The target is the protein-export protein SecB from Paramagnetospirillum magneticum.

Target sequence: MTDAQTPSEDLPQLQVNMQYIKDLSFEIPGAPHSFIEMQGKNPEIPIHVDVNVGNVGANAYEVVLHLKIEALLDGKALFILELAYAGVFTLNLPEEQIHPVLLIECPRLLFPFARNIVADMTRDGGLPPLLLQPLDFVELYRARAAEMNAQQGQA

Starting nanobody, numbered sequentially along the chain: AVQLQASGGGFVQPGGSLRLSCAASGFTSSLNEMGWFRQAPGKEREFVSAIWWNDGFTYYADSVKGRFTISRDNSKNTVYLQMNSLRAEDTATYYCAAGKYASMNPGYEDKYDYWGQGTQVTVSS

The two are predicted to dock like this:
Amino acid sequence: MTDAQTPSEDLPQLQVNMQYIKDLSFEIPGAPHSFIEMQGKNPEIPIHVDVNVGNVGANAYEVVLHLKIEALLDGKALFILELAYAGVFTLNLPEEQIHPVLLIECPRLLFPFARNIVADMTRDGGLPPLLLQPLDFVELYRARAAEMNAQQGQA
Amino acid sequence: AVQLQASGGGFVQPGGSLRLSCAASGFTSSLNEMGWFRQAPGKEREFVSAIWWNDGFTYYADSVKGRFTISRDNSKNTVYLQMNSLRAEDTATYYCAAGKYASMNPGYEDKYDYWGQGTQVTVSS
């Protein structure tokens, strides 16, 4: 009935069923000395992003936005924050649209909430709040799609 | 628990073809991605190809693009790797893997929860 290849016109194309913190960890390995070492310095803050998707029911998917943030001063970790922020989405879309919606639109919808959690966690951790810049999920998807298009065009 | 059984390996001349199969059994409704990795003697295991279970999108390592094709048969819970234009450097043990999540980055081994025992592919004249 809920066939992704033959979507029902009576259902919304995208529905957000729930959102939640799936996992969160935060540590400051060198505390309390690291707060002194940071004074007057700007750490390097690389951010690693991943998106994982699992089917959890008829046309329902869990999308997990993973953020790993490791603030570095002279190669030494000042803080490490790992967040898995998730949502469950029901899609009523043609099959060819499911993959890009799960990797672009769904994580884009989750990102503002994940950004706020990161800012709150760093602030509560005694650090200046870290406000992440917007991520370009279209660009992340496009890099993957270039590899896929060479094979999908032959099917 | 999910069990993976890889098969179809063998001895083949350069330029030849083989088709590998990986059959999944057990609690397979939890699977969202399957992939192939390979390991040559003395080398680290490397990504070959992956497929999203639900929509069939495919991913390939640069070294195999245009020569290998991954496909699936959901009714048999089986993934295939069609390997054409085989070269000596394709000689390796090929492992299939399956994950509870489909990943934006399927080339990393930690994205897979289940692993098969592997099947040997030898390309030699």

All structures and effects on binding here are a prediction model's presumably reasonable guesses, not measurements.

The first candidate combines Asn32→Gly in CDR1, Asn54→Tyr and Phe57→Ser in CDR2, and Tyr101→Leu in CDR3. It is predicted to bind far worse than the starting design, which remains the template for further mutations. In that template, Tyr101 hydrogen-bonds to SecB's Lys22 and Glu62, Asn32 to the backbone of SecB's Asn55, and Phe57 rests on SecB's His99, while Asn54 only grazes the target. The candidate cannot be placed reliably. Losing those side chains probably matters, but the blame cannot be divided.

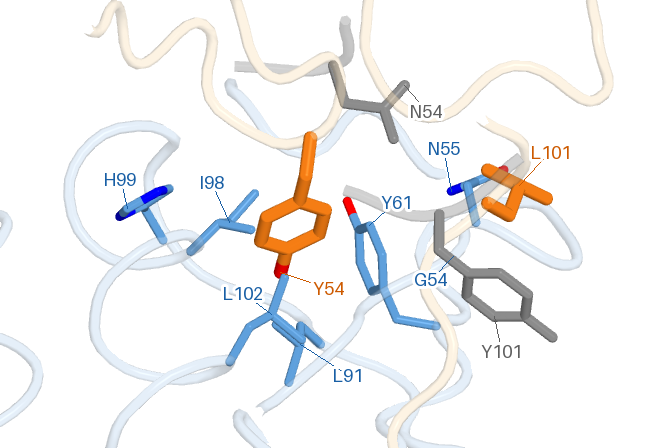
Tyr101→Leu and Asn54→Tyr laid onto the template's pose, with old side chains gray, new ones orange, and target residues, including Gly54, Asn55 and His99, blue. These views use one predicted model apiece and draw its polar contacts as dashes; only those that persist from model to model count as bonds in the text.

Met104→Phe, in CDR3, is expected to make a much weaker binder. Methionine nestles among the target's Val51, Leu103, Leu140 and Arg144, and its backbone hydrogen-bonds to that of Val51. With phenylalanine, no dependable complex emerges. This largely greasy site may lack room for a rigid ring.

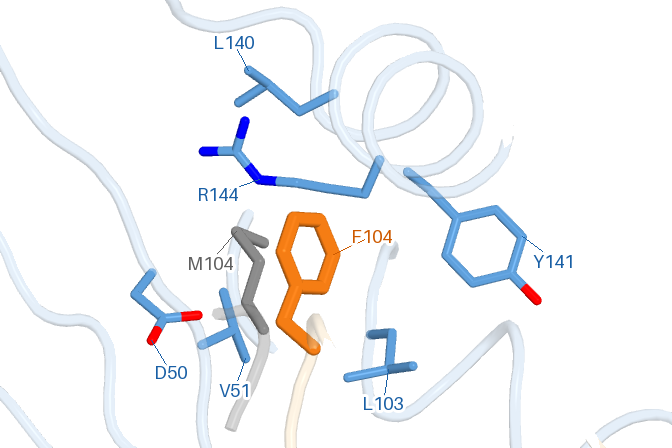
Met104→Phe among target residues Val51, Leu103, Leu140 and Arg144.

For Asn32→Gln, the predicted effect is negative. The asparagine lies against SecB's Gly54 while bonding to the backbone at neighboring Asn55. Glutamine offers the same amide on a longer arm, which may overshoot that partner, though its own position is uncertain.

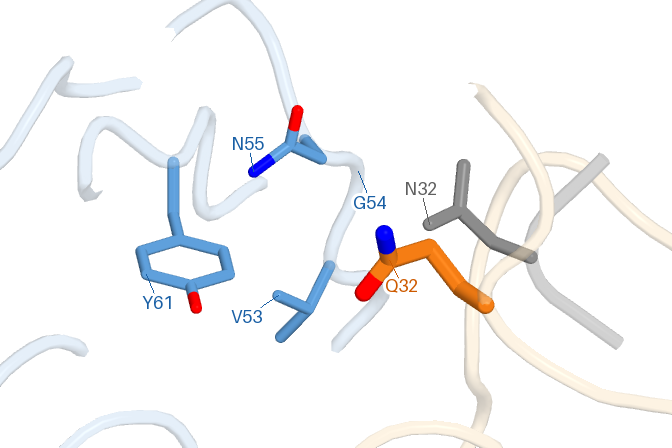
Asn32→Gln beside the target's Gly54 and Asn55.

Met104→Leu is predicted to diminish binding. Leucine keeps the backbone hydrogen bond and still touches the target's Val51, Leu103 and Arg144, but it trades Leu140 for Tyr141. Both side chains are hydrophobic and similar in size, so the difference probably lies in how their shapes fit.

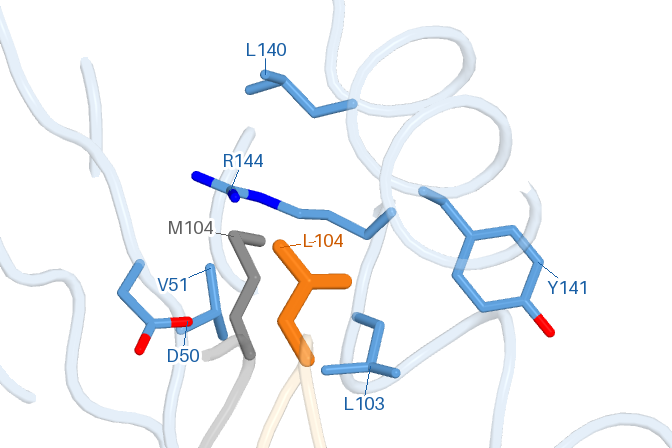
Met104→Leu with the target's Val51, Leu103, Leu140 and Tyr141.

The candidate with Tyr101→Trp is inferior by the score. Tyrosine lays its ring along the SecB strand from Asn52 to Gly54, and its hydroxyl can both accept and donate hydrogen bonds, suiting SecB's Lys22 and Glu62. Tryptophan gives no trustworthy pose. Its bulkier ring, whose NH only donates, probably cannot do the same job.

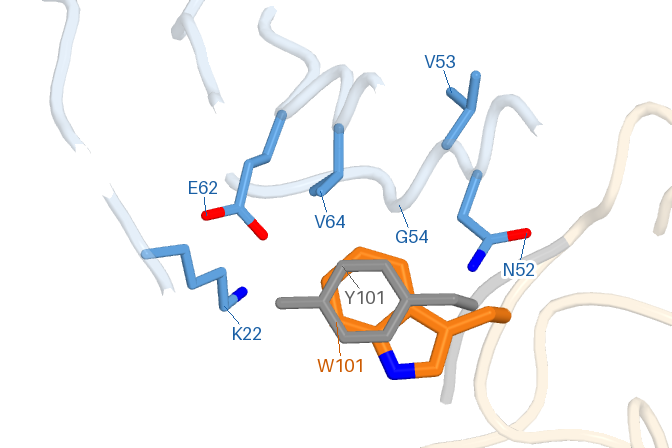
Tyr101→Trp near target residues Lys22, Asn52 and Glu62.

Asp55→Glu, in CDR2, is predicted to boost binding, and this candidate becomes the template. Aspartate sits against the target's His99, whereas the longer glutamate only brushes the target's Tyr61, and the nanobody shifts its position on SecB. The charge is unchanged, and the local contacts do not explain the gain.

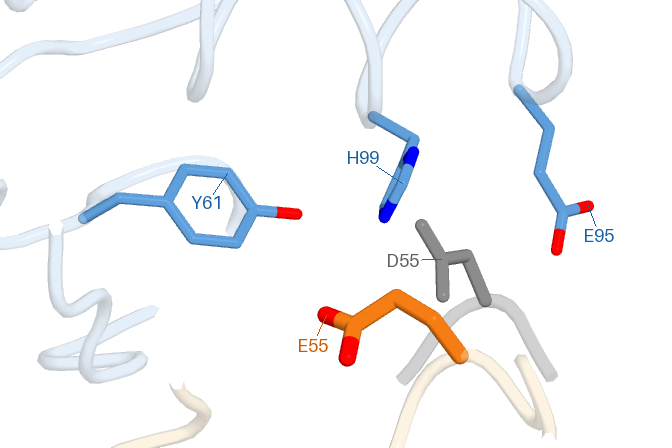
Asp55→Glu with the target's Tyr61, Glu95 and His99.

With Tyr101→Asn, the nanobody is predicted to bind far worse than the new template. Tyrosine's bonds to SecB's Lys22 and Glu62 and its packing along the strand give way to an arrangement too uncertain to read. Asparagine can hydrogen-bond, but it is probably too short to cover the strand and reach those partners.

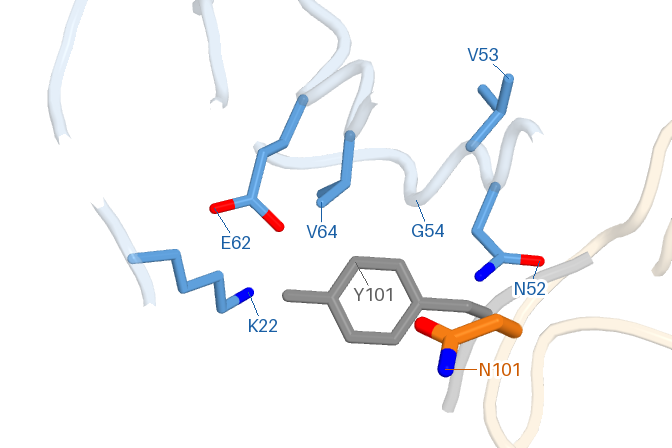
Tyr101→Asn beside the target's Lys22, Val53 and Glu62.

Another candidate reverts Glu55→Asp and adds Phe57→Leu, Tyr59→Ile and Asn105→Arg. The predicted effect is strongly negative. In the template, the CDR2 rings of Phe57 and Tyr59 lean on SecB's helices, the former at His99 and the latter at Arg144 and Met148, while CDR3's Asn105 hydrogen-bonds to SecB's Asp50. Smaller aliphatic groups may cover these helices poorly, but with no reliable structure and an earlier gain undone, the cause stays open.

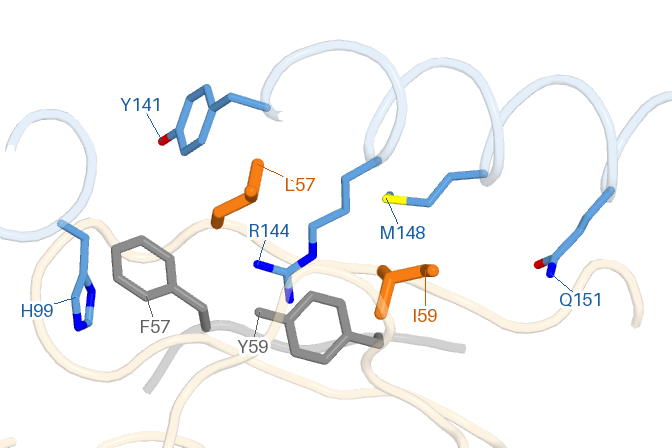
Tyr59→Ile and Phe57→Leu near target residues His99, Arg144 and Met148.

On its own, Phe57→Asn is expected to give a far weaker binder. Phenylalanine offers the target's His99 a broad, flat surface, and the asparagine version finds no convincing placement. A small polar amide seems a poor substitute for that ring.

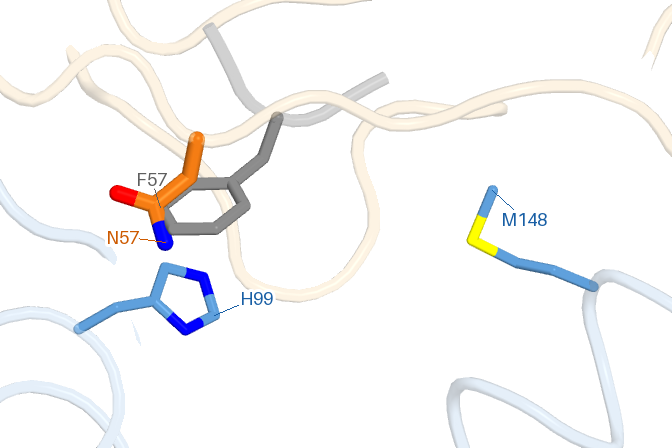
Phe57→Asn with the target's His99 and Met148.

Phe57→Tyr leaves predicted binding about the same, so the template keeps phenylalanine. Tyrosine meets SecB's His99 too, and the binder's Asn105 picks up a contact with SecB's Arg144. The ring appears to be the useful part, with the hydroxyl adding little.

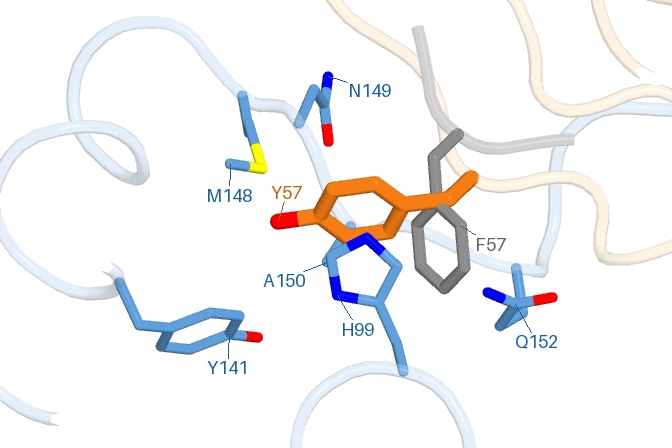
Phe57→Tyr among the target's His99, Tyr141 and Met148.

Together, Asn32→Tyr, Phe57→Lys, Thr58→Val and Lys100→Arg are predicted to diminish binding sharply. In the template, Thr58 only skims SecB and Lys100 has no consistent contact. Suspicion therefore falls on losing the amide that bonds to SecB's Asn55 and the ring that meets its His99, though no mutation is isolated and the new contacts cannot be trusted.

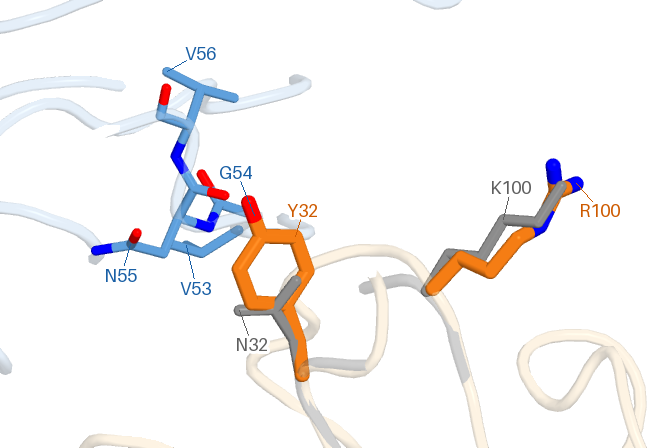
Asn32→Tyr and Lys100→Arg laid onto the template's pose, near target residues Val53 to Val56.

Asn105→Phe is predicted to bind better and is carried forward. Asparagine hydrogen-bonds to the target's Asp50. Phenylalanine gives up that bond but still touches Asp50, and it extends to Arg144 and Glu147 on a target helix. Charged residues have carbon-rich stems that a ring can lie against, and this wider packing plausibly outweighs the lost bond.

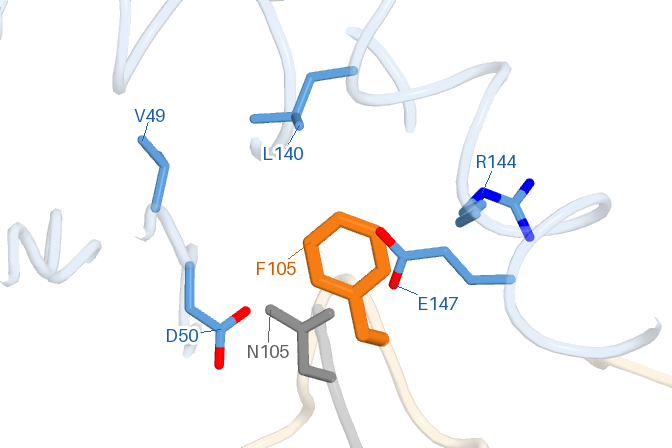
Asn105→Phe with the target's Asp50, Arg144 and Glu147.

The candidate carrying Glu33→Met, Asn54→Ile, Met104→Ile and Tyr108→Arg is superior by the score and takes over as the template. In CDR3, Arg108 forms a salt bridge with SecB's Glu147, where tyrosine made a hydrogen bond, although it gives up contact with SecB's Gln151. Ile104 retains the backbone bond and the packing against the target's Val51, Leu103 and Leu140, and adds Tyr141. The earlier leucine reached Tyr141 but lost Leu140.

Meanwhile, Ile54 settles against SecB's Asn55, which asparagine hardly reached, and binder position 33 has no steady contact before or after. Better charge pairing and closer packing are both plausible contributors, but no single mutation can take the credit.

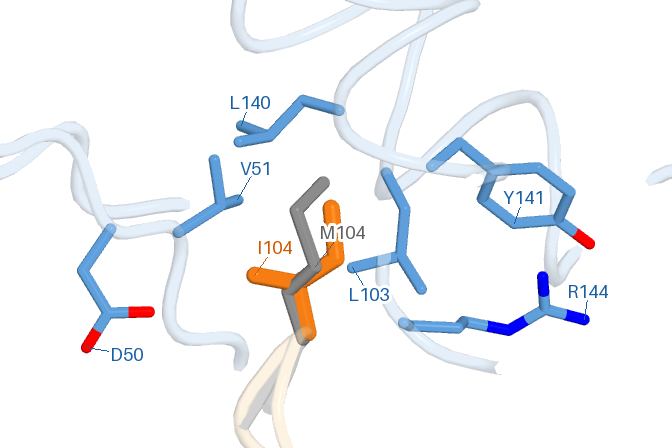
Met104→Ile among target residues Val51, Leu103, Leu140 and Tyr141.

Combining Glu55→Arg, Tyr101→Thr, Ser103→Asp and Ile104→Leu is expected to produce a much weaker binder. In the current template, Glu55 hydrogen-bonds to SecB's Asn55, and Ser103 to SecB's Asp50. The candidate has no credible pose, but an aspartate facing Asp50 could be repelled. It also reverses the charge at binder position 55, removes the Tyr101 ring and brings back a leucine that fared poorly before.

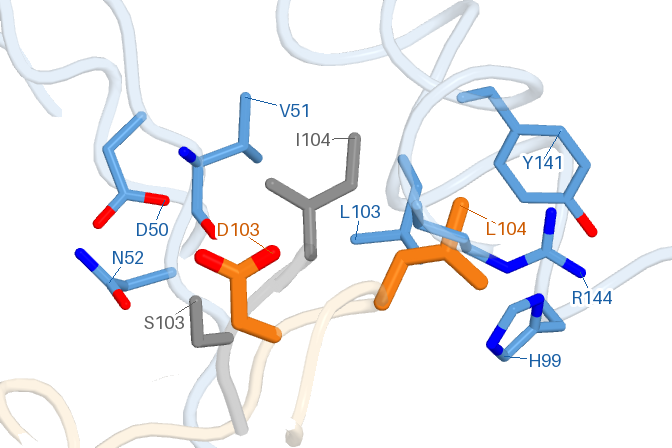
Ile104→Leu and Ser103→Asp laid onto the template's pose, by the target's Asp50, Val51 and Asn52.

For Leu31→Ile, Phe57→Tyr, Phe105→Asn and Gly107→Ser, the predicted effect is large and negative. The nanobody shifts: Tyr57 keeps the target's His99 but leaves Ile98, bonding to Tyr141 and touching Ala150 through Gln152. Asn105 hydrogen-bonds to the target's Asp50 and Arg144 but lacks the ring's contacts with Leu140 and Glu147. Ser107 meets SecB's Met148, and binder position 31 still has no steady partner.

Elsewhere, the binder's Trp52 loses SecB's Leu102, and Glu55 exchanges SecB's Asn55 and Tyr61 for Ile98. The new contacts apparently fail to repay the old ones. Since Phe57→Tyr alone was neutral on an earlier template, undoing Phe105 is a likelier contributor.

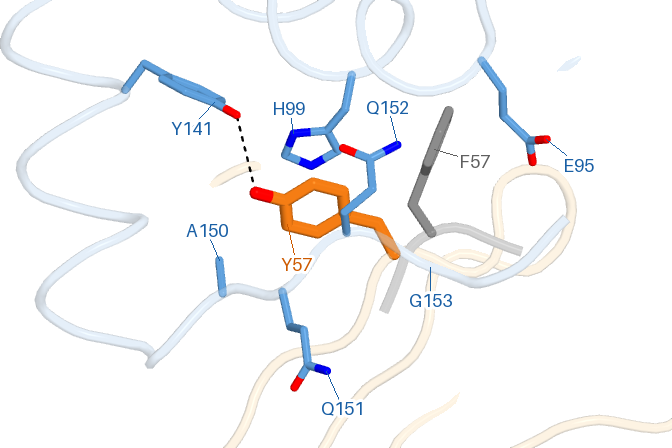
Phe57→Tyr with the target's His99, Tyr141 and Ala150 to Gln152.

A candidate with Phe57→Trp, Tyr101→Gln, Pro106→Lys and Gly107→Phe is predicted to bind far worse, and the template stands. Pro106 ordinarily rests on SecB's Met148, with Gly107 just grazing it. Larger residues might crowd that spot, and glutamine cannot reproduce Tyr101's flat contact with the target strand. Without a reliable complex, these remain inferences.

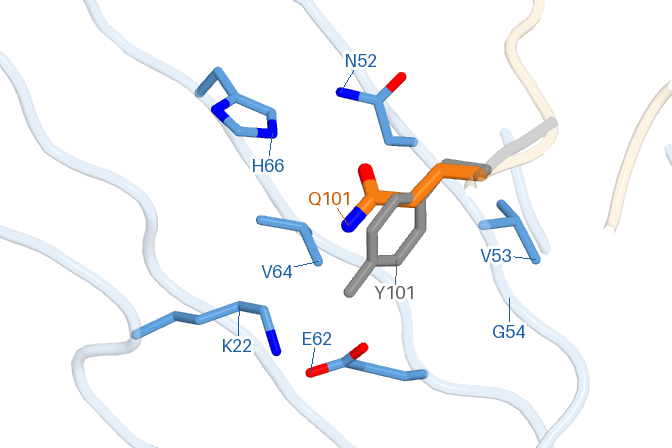
Tyr101→Gln laid onto the template's pose, near the target's Lys22, Glu62 and Val64.

The best design overall carries Glu33→Met, Asn54→Ile, Asp55→Glu, Met104→Ile, Asn105→Phe and Tyr108→Arg. It is expected to be a far stronger binder than the starting nanobody, and its interface is predicted with confidence.

Final sequence: AVQLQASGGGFVQPGGSLRLSCAASGFTSSLNMMGWFRQAPGKEREFVSAIWWIEGFTYYADSVKGRFTISRDNSKNTVYLQMNSLRAEDTATYYCAAGKYASIFPGREDKYDYWGQGTQVTVSS

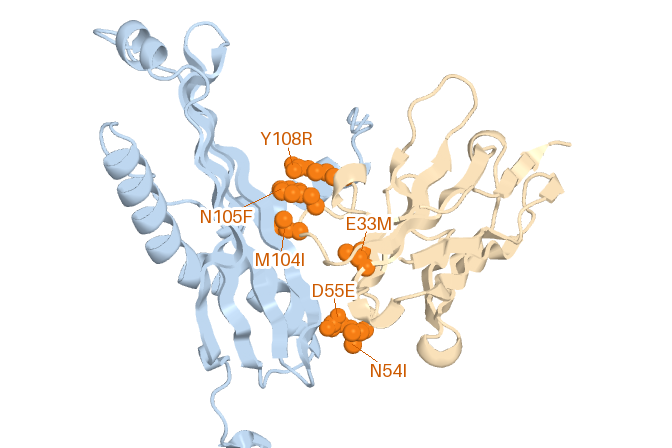
The whole final complex, with SecB pale blue, the nanobody pale orange, and side chains that differ from the start as orange spheres.

The predictions favor a binder whose CDR3 pairs with SecB's strand, using the backbones of Ala102 and Ile104 to hydrogen-bond to the target's Val53 and Val51. Binder position 101 wants tyrosine, with a ring for the strand and a hydroxyl for SecB's Lys22 and Glu62. Position 104 suits methionine or, in the combination tried, isoleucine, both of which reach the target's Leu140. Phenylalanine is preferred over asparagine at 105, against the target helix. Around these, Ser103 and Lys111 engage SecB's Asp50, and Arg108 pairs with its Glu147, though none of the three is tested alone.

In the other loops, the predictions favor the short amide of Asn32, glutamate over aspartate at 55, and phenylalanine or tyrosine at 57, which joins Trp52 and Tyr59 around SecB's His99. They argue against replacing Tyr101, putting phenylalanine or leucine at 104, lengthening Asn32, or trading the ring at 57 for a small polar group. More tentatively, they also discourage placing an acid opposite SecB's Asp50.